# Reshaping an antibody interface with CobZ

The antibody Fv covers a largely helical surface of the alpha-ribazole phosphatase CobZ, where exposed aromatic side chains lie among charged residues and neighbouring loops. All structures and outcomes are computed, not measured: effects on binding are inferred from models of the complex and an assessment of their interfaces.

Target sequence: MVQRLAERGISLEEMVSTALSMYVPDPSMGTEEEVSERVRQELLRALEDPNVAALLLAALKLEEAGGRGAIPRVPADRYRSDPVELVADELLGLQIAQYIGGSRALFEFYRWDREKPGLIASLPPFLDDALGGLLAGVMVKVCS

Starting design: VH: QITLKESGPTLVKPTQTLTLTCTVSGFSHDGDFVHWIRQPPGKALEWLGVILGPLIVLYNAAFMSRLTITKDNSKNQVVLTMNNMDPVDTATYYCARFVTLSNPDDYWGQGTLVTVSS VL: DIQMTQSPSSLSASVGDRVTITCKASQDIKKYLAWYQQKPGKAPKLLIYDAKKRYTGVPDRFSGSGYGTDFTFTISSLQPEDIATYFCQQLEYVPFTFGQGTKLEIK

Co-folded model of the target and the binder:
């Protein structure tokens, strides 16, 4: 999965950097460098989980379909505007977050969705929410 | 500046449907993260549910069959609907906003008494 | 659902006393426990979050500790205005369950 994301211009280090931009400093967690290493290791562990990998693959495939206007009733130009009636991307992101970090990750996911930090801001709808869910879940697990 | 206020107080007959509104002001993103919590007289607080976004609500499974939480963006309101009310549902109902990660907001409405009696 | 068990259910103490209330979770909730003060006819007020962090404006006499399943709330020197019921709440797993409360009275 790491390689598939890298092929889309989403590197492991960009994901770590983006996660740290949402980190609320807590001295009990150690230095920022120590937190960064825990984020990297937890992110790698999550990406090796076949359930996380499968949900991310679904997001990649849905992103391709959405960009072609292949999602029924959602033309490509409407897809790019992130229409309010399309909530499947949010649902996918929520499930990724909850699988990794439990119920608290759902709240973190919505914080990420509103802030759209770092690389999230430039991603199309399914990748935006899927990576948001992944990183929110990882961050909750690291900070617990 | 930040306020939440429940509608009411309300008297409801058994089997009727309760509708409560929580009017929210002073938040940057309206009624998101609004929880509903109730407290029967002399008893513990019971968490009912939270609205995370316009279409995403988490419910306490014990109430899920008769509880609906919705958001009315035009009126800046979060609406609780509970069907088939029973005298055991008599309680003070609160709407509250708190984010459960890192920097908590702790904002509660004043509470509204709901009485269920024949 | 996670059960939150507080001890004691009620307690009576004198002004200046050290008061300790405990809360036990039926499952590991990590640090995600809050303590509230509730006075009659009022909504709860947050005192402590993440087991040990004081909320803004909360006096230094209020403190919390614990991790996992066993949590402690302490008032270091009881004041007359501290008459209230105190609740814990777990915030790790939905539904976010509350303890049954501890009613604190002044002798």
């Amino acid at each position: 999965m790491v390689q598939r994301l890298a092929e889309r211009g989403i590197s492991l280090e960009e994901m770590v950097s983006t996660a740290l931009s949402m980190y609320v400093p807590d001295p009990s967690m150690g230095t920022e460098e120590e937190v960064s290493e825990r984020v990297r290791q937890e992110l790698l562990r999550a990406l090796e989980d076949p359930n996380v990998a499968a949900l991310l693959l679904a997001a990649l495939k849905l992103e391709e379909a959405g960009g072609r206007g292949a999602i029924p009733r959602v033309p490509a130009d409407r897809y790019r505007s992130d229409p309010v009636e399309l909530v499947a991307d949010e649902l996918l992101g929520l499930q990724i977050a909850q699988y990794i970090g439990g119920s608290r990750a759902l709240f973190e996911f919505y914080r990420w969705d509103r802030e759209k930090p770092g690389l999230i801001a430039s991603l199309p709808p399914f990748l935006d929410d899927a990576l948001g869910g992944l990183l929110a879940g990882v961050m909750v697990k690291v900070c617990s | 500046q930040i306020t939440l206020k429940e509608s009411g107080p309300t008297l409801v007959k058994p089997t009727q449907t309760l509708t409560l509104t929580c009017t929210v002001s002073g938040f940057s993103h309206d009624g998101d993260f609004v929880h509903w919590i109730r407290q029967p007289p002399g008893k513990a607080l019971e968490w009912l549910g939270v609205i995370l976004g316009p279409l995403i609500v988490l419910y306490n499974a014990a109430f899920m069959s008769r509880l609906t939480i919705t958001k009315d963006n035009s009126k800046n309101q979060v609406v609780l609907t509970m069907n088939n009310m029973d005298p055991v549902d008599t309680a003070t109902y609160y709407c509250a906003r708190f984010v459960t990660l890192s920097n908590p907001d702790d904002y509660w409405g004043q509470g509204t008494l709901v009485t269920v009696s024949s | 659902d996670i059960q939150m068990t507080q001890s004691p259910s009620s307690l009576s103490a004198s002004v200046g006393d050290r008061v300790t209330i405990t809360c036990k979770a039926s499952q590991d909730i990590k640090k995600y426990l809050a303590w509230y003060q509730q006075k009659p006819g009022k909504a709860p007020k947050l005192l402590i979050y993440d087991a040990k962090k004081r909320y803004t404006g909360v006096p230094d006499r209020f403190s919390g500790s614990g991790y996992g399943t066993d949590f402690t709330f302490t008032i270091s020197s009881l004041q007359p205005e501290d008459i209230a019921t105190y609740f814990c709440q777990q915030l790790e797993y939905v539904p976010f369950t509350f303890g049954q409360g501890t009613k604190l009275e002044i002798k």

Binder residues are marked HC (heavy chain) or LC (light chain) and numbered sequentially along each chain; unmarked residues belong to CobZ. Each variant is built on the best design so far and compared with it.

## 1. HC V50L and L52F

In CDR-H2, HC Val50 rests against Phe107, while HC Leu52 touches Leu106, Phe107 and Tyr110. Enlarging both gives a predicted loss. HC Leu50 makes no stable contact, and HC Phe52 retains only Tyr110. The larger side chains probably fit poorly around Phe107, and new LC polar contacts do not compensate.

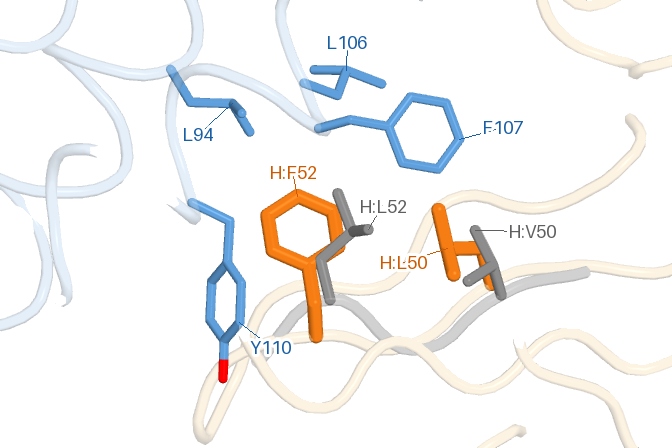
HC V50L and L52F near Leu106, Phe107 and Tyr110, with old side chains gray, new ones orange and target residues blue. These views use one predicted model apiece and draw its polar contacts as dashes; a bond that most other predictions lack is treated as absent in the text.

## 2. HC L101K and LC Y93L

These changes replace HC Leu101 in CDR-H3, which lies against Glu108, and LC Tyr93 in CDR-L3, which has no regular partner. The modelled interface is about as good as before. HC Lys101 reaches Val24 and LC Leu93 grazes Ser103. The lysine forms no salt bridge with Glu108, which may explain why its charge brings no evident benefit.

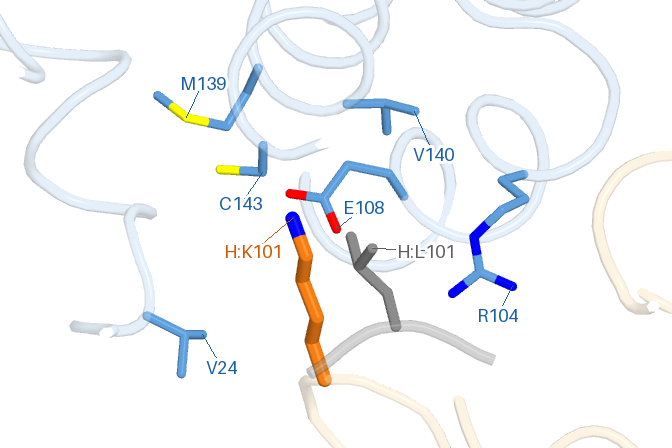
HC L101K among Val24, Arg104 and Glu108.

## 3. HC L52M and T100Q

HC Leu52 spans Leu106, Phe107 and Tyr110, while HC Thr100 in CDR-H3 touches Phe107 and has a backbone hydrogen bond to Arg104. Replacing them leaves the prediction essentially unchanged. Flexible, hydrophobic HC Met52 preserves the leucine's contacts. HC Gln100 loses Phe107 but keeps the backbone bond, which presumably depends little on the side chain.

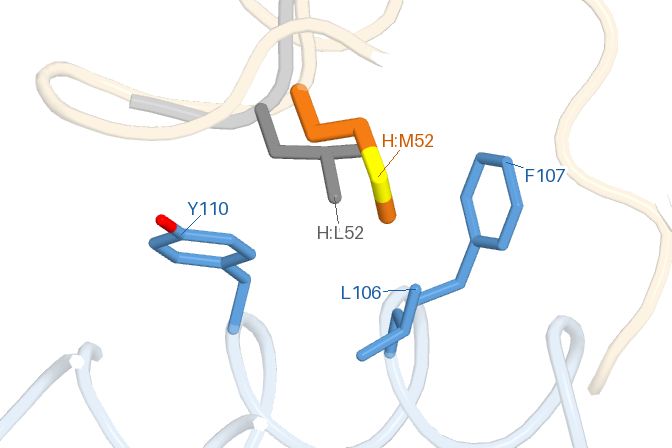
HC L52M beside Leu106, Phe107 and Tyr110.

## 4. HC L52W and S102V

Tryptophan replaces HC Leu52 on the same aromatic patch, and valine replaces HC Ser102, a CDR-H3 neighbour of Val24. The predicted loss is large. The antibody can no longer be placed reliably, so its contacts are unknown. Crowding by the bulky indole is plausible, although the valine may contribute.

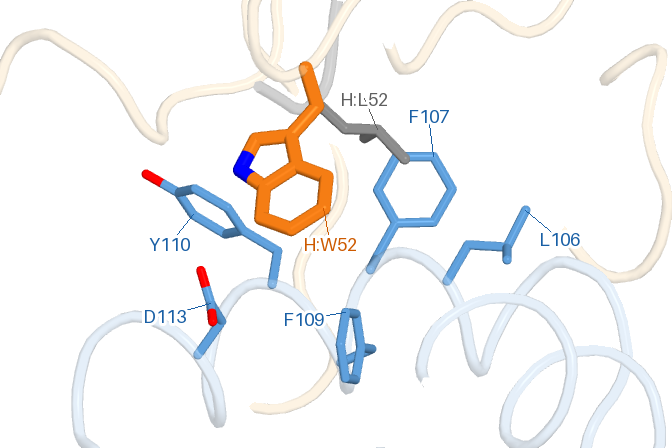
HC L52W near Leu106, Phe107, Tyr110 and Asp113.

## 5. HC L52N and LC E92R

This variant makes the hydrophobic HC Leu52 contact polar and reverses the charge of LC Glu92, which brushes Ser103 and Arg104 from CDR-L3. Neither a gain nor a loss is predicted, and the starting design stays. HC Asn52 touches only Tyr110, and LC Arg92 remains peripheral. A new hydrogen bond from HC Ser102 to Glu108 may offset the reduced packing.

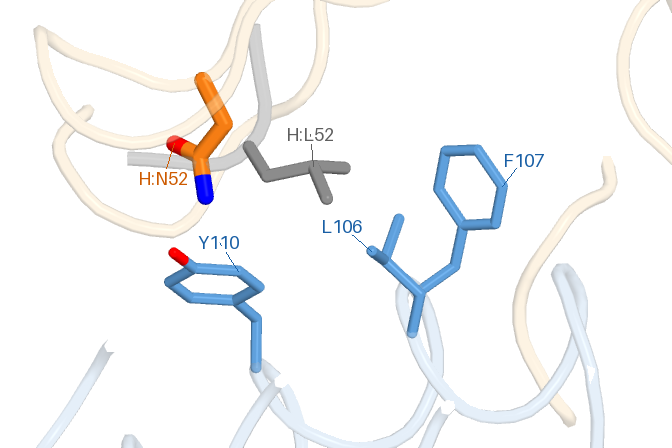
HC L52N with Leu106, Phe107 and Tyr110.

## 6. HC L101F and LC Y93W

Large aromatics replace HC Leu101, which contacts only Glu108, and the unengaged LC Tyr93. The modelled interface improves, and both changes are carried forward. HC Phe101 keeps Glu108 and extends to hydrophobic Met139, Val140 and Cys143, while LC Trp93 lies over Gln98 and Gly102. The rings probably bury surface that the residues of variant 2 miss, though their contributions cannot be separated.

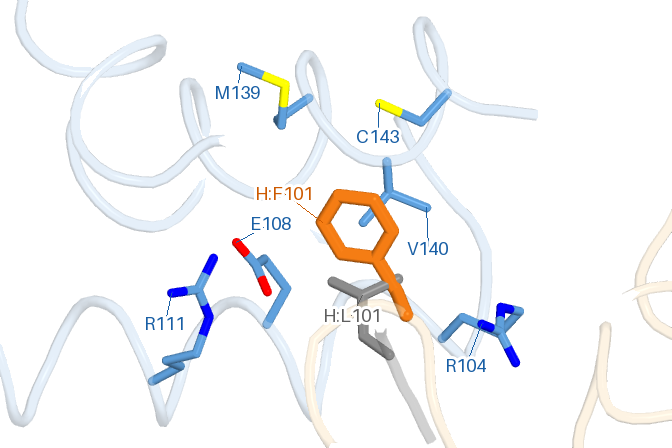
HC L101F alongside Glu108, Met139, Val140 and Cys143.

## 7. HC D32I and LC D50N

HC Asp32 in CDR-H1 forms a salt bridge with Arg114, and LC Asp50 in CDR-L2 lightly contacts Arg104. With both charges removed, the modelled interface deteriorates. Neither replacement engages CobZ, and HC Phe101 loses Met139. Weaker charge complementarity with the arginines is a possible cause, but neither change is isolated.

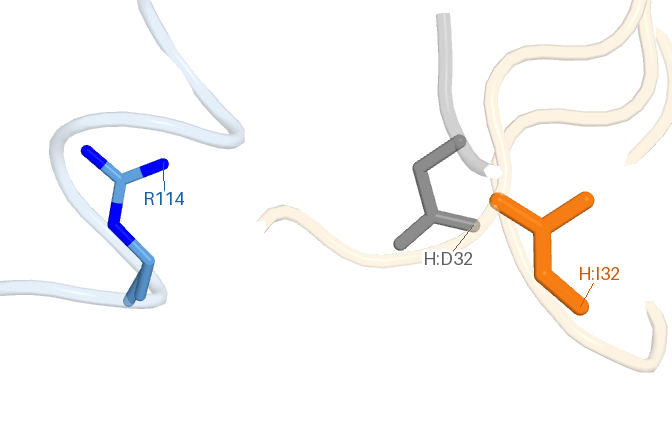
HC D32I next to Arg114.

## 8. HC D32G and LC E92Y

Glycine replaces HC Asp32, the partner of Arg114, and tyrosine replaces LC Glu92, whose backbone bonds to that of Ser103. The prediction holds level, and the variant is not kept. The salt bridge and Met139 contact disappear again, but LC Tyr92 adds packing against Gly102 and a backbone bond with Arg104. Either these compensate, or that salt bridge matters little.

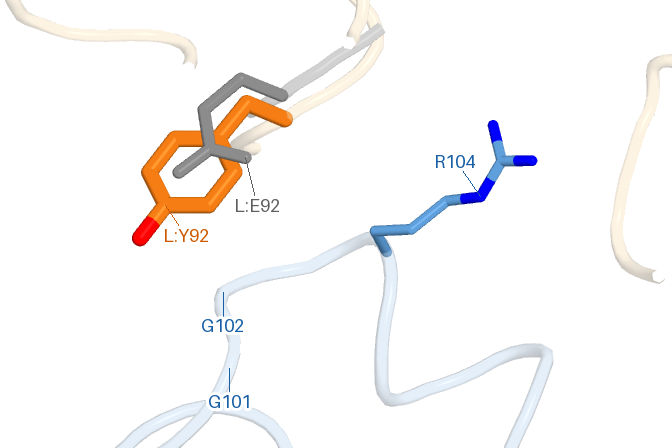
LC E92Y near Gly101, Gly102 and Arg104.

## 9. HC G53D

HC Gly53 in CDR-H2 has no persistent target contact. Changing it alone to aspartate yields a predicted gain and becomes part of the best design so far. HC Asp53 sits near Glu90, where like charges would normally repel, so the contacts do not explain the result.

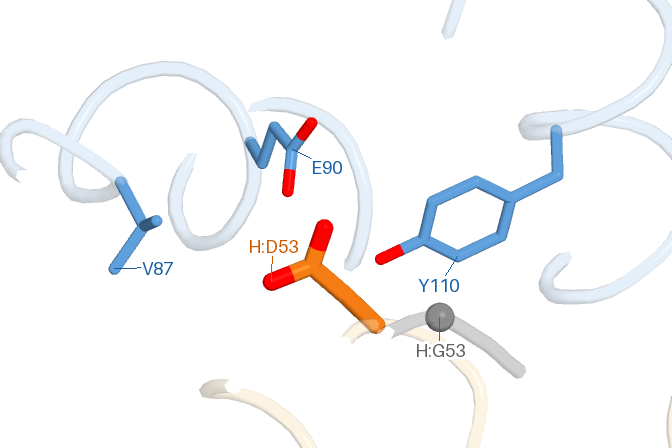
HC G53D with Val87, Glu90 and Tyr110.

## 10. HC L55D and S102D, LC F96H

HC Leu55 in CDR-H2 touches Glu85 and Val87, HC Ser102 hydrogen-bonds to Glu108 and Arg111, and LC Phe96 in CDR-L3 meets Ser103 and Phe107. Replacing all three makes the modelled interface deteriorate sharply. No dependable binding arrangement emerges. Both new aspartates occupy positions that faced glutamates, so repulsion is a reasonable but unconfirmed explanation.

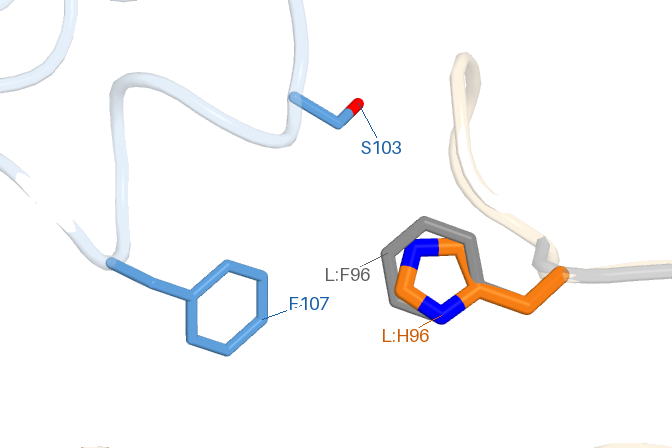
LC F96H near Ser103 and Phe107, overlaid on the earlier design's pose.

## 11. HC L55R and LC F96Y

Here arginine replaces HC Leu55 beside Glu85 and Val87, and LC Phe96, against Ser103 and Phe107, acquires a hydroxyl. A predicted gain follows, and both changes are retained. HC Arg55 preserves the packing and hydrogen-bonds to the backbones of Val84 and Glu85, whereas LC Tyr96 makes only glancing contacts. Elsewhere, HC Asp30 pairs with Arg114 and LC Asp50 with Arg104, while LC Lys53 releases Asp26. A long, positive hydrogen-bond donor probably suits this acidic loop, although the arginine is not tested alone.

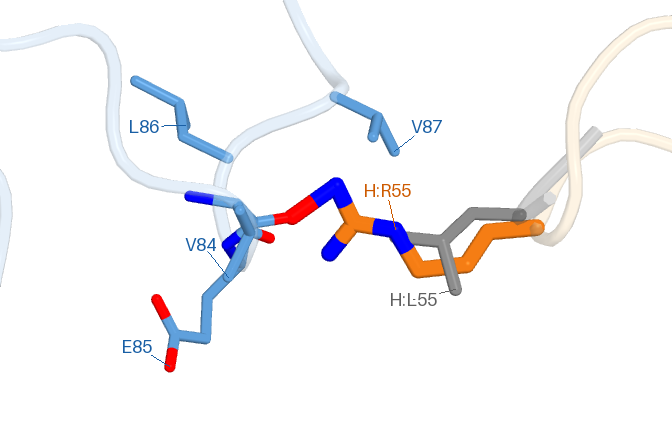
HC L55R beside Val84, Glu85, Leu86 and Val87.

## 12. HC G31Y, LC E92Y and V94L

HC Gly31 in CDR-H1 lacks a steady partner, while LC Glu92 and LC Val94 both make backbone hydrogen bonds to Ser103. Together the changes improve the modelled interface and are kept. HC Tyr31 settles against Tyr110, Arg111 and Arg114 and hydrogen-bonds to Glu115. The LC replacements preserve their Ser103 contacts, HC Phe101 adds Val24 and Arg104, and the Asp26 salt bridge returns. Broader coverage may account for the gain, but no single change can claim it.

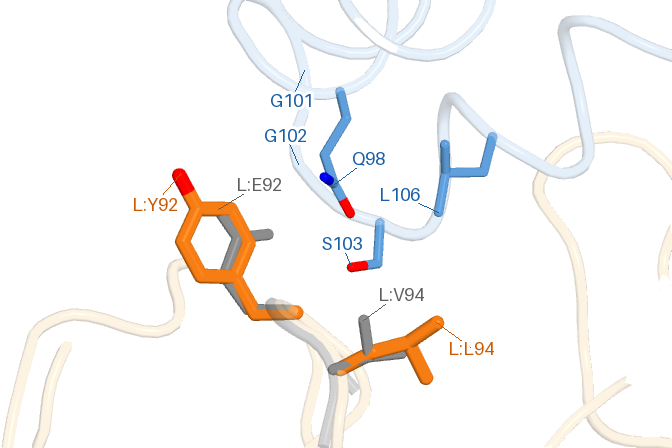
LC E92Y and V94L around Gln98, Gly102 and Ser103.

## 13. HC D30R and L52Y, LC L94I

HC Asp30 pairs with Arg114, HC Leu52 now touches Leu94, Phe107 and Tyr110 of CobZ, and LC Leu94 contacts Ser103. The variant produces a large predicted loss, with no trustworthy placement of the antibody. Arginine facing Arg114 could be repulsive, and another ring at HC position 52 could crowd the aromatic patch.

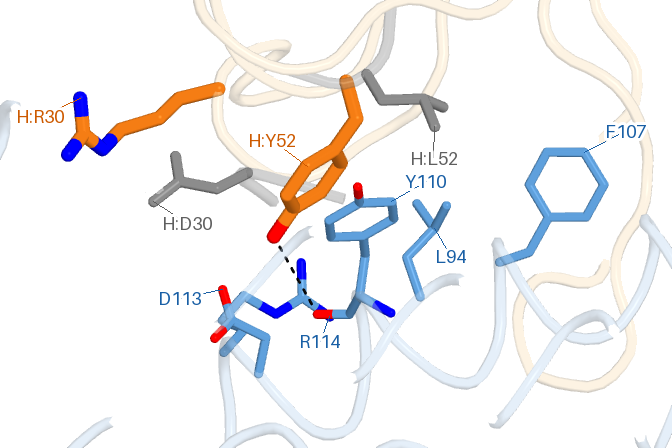
HC D30R and L52Y near Phe107, Tyr110 and Arg114.

## 14. HC Y31K, LC K53N and Y96D

HC Tyr31 contacts Tyr110, Arg111, Arg114 and Glu115, LC Lys53 in CDR-L2 pairs with Asp26, and LC Tyr96 skims Phe107. Replacing them makes little predicted difference, so the best design so far stands. HC Lys31 lies against the like-charged Arg114, and neither LC replacement holds a contact. Added backbone bonds from LC Tyr92 and LC Trp93 to Ser103 may compensate, or the lost contacts may be dispensable.

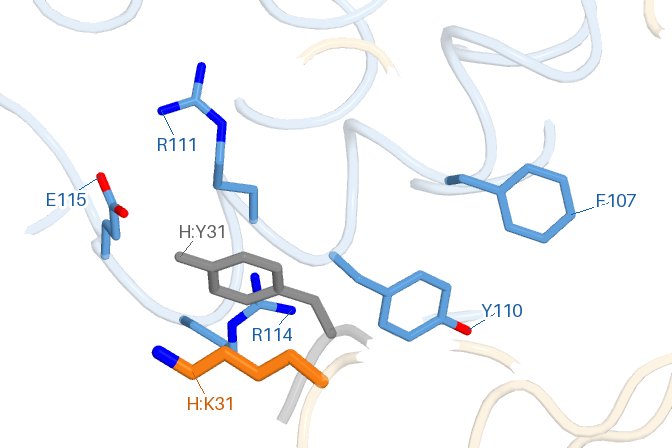
HC Y31K among Tyr110, Arg111, Arg114 and Glu115.

## 15. HC F101D, LC Y92K and L94Y

HC Phe101 covers Val24, Arg104, Glu108, Met139, Val140 and Cys143, while LC Tyr92 and LC Leu94 bond to Ser103. The modelled interface deteriorates greatly when they are changed. HC Asp101 gains a salt bridge with Arg104 but sits close to Glu108 and abandons the hydrophobic contacts. LC Lys92 keeps its backbone bond, whereas LC Tyr94 only grazes Gln98 and Ser103. Lost burial combined with repulsion from Glu108 is a likely cause, though the LC changes may contribute.

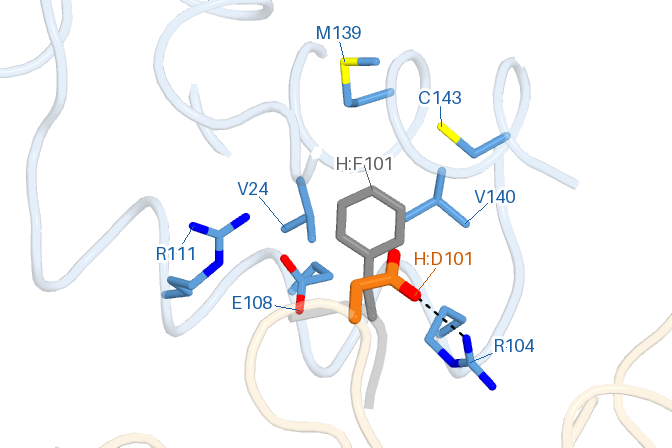
HC F101D with Arg104, Glu108, Met139, Val140 and Cys143.

## What the predictions favor

Variant 12 is the best overall, with a confidently modelled interface and a large predicted gain over the start. It carries HC G31Y, G53D, L55R and L101F with LC E92Y, Y93W, V94L and F96Y.

Final design: VH: QITLKESGPTLVKPTQTLTLTCTVSGFSHDYDFVHWIRQPPGKALEWLGVILDPRIVLYNAAFMSRLTITKDNSKNQVVLTMNNMDPVDTATYYCARFVTFSNPDDYWGQGTLVTVSS VL: DIQMTQSPSSLSASVGDRVTITCKASQDIKKYLAWYQQKPGKAPKLLIYDAKKRYTGVPDRFSGSGYGTDFTFTISSLQPEDIATYFCQQLYWLPYTFGQGTKLEIK

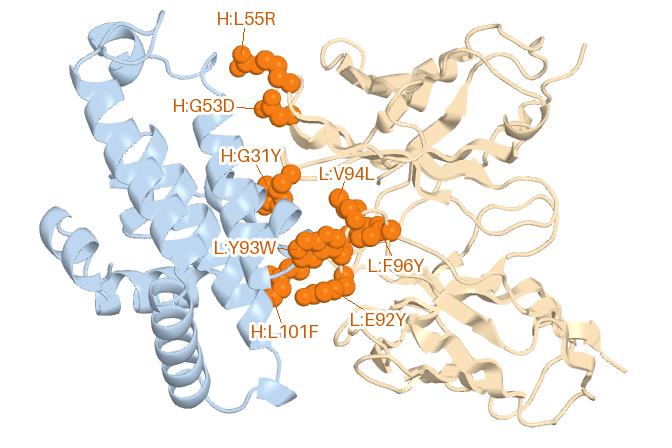
The final complex, with CobZ pale blue, the binder pale orange and side chains that differ from the start as orange spheres.

The predictions favor a snug fit around Phe107 and Tyr110, supplied by HC Phe33, His35, Val50 and Leu52. HC position 52 appears to suit a medium-sized side chain: variants with methionine or asparagine hold level, whereas every variant with an aromatic there loses, always alongside other changes.

Around this core, the favored designs place aromatics at HC 101, facing Met139, Val140 and Cys143, and at LC 93, over Gln98 and Gly102. Polar contacts complete the surface: HC Arg55 reaches the Val84–Glu85 backbone, HC Asp30 and LC Asp50 meet Arg114 and Arg104, and the CDR-L3 backbone holds Ser103. HC Asp53 helps for reasons that remain unclear, while HC Tyr31 and LC Tyr96 seem replaceable.

The models argue against adding bulk at HC 50 and 52, stripping several acidic partners from the target's arginines, and placing aspartate at HC 55, 101 or 102, near Glu85 and Glu108.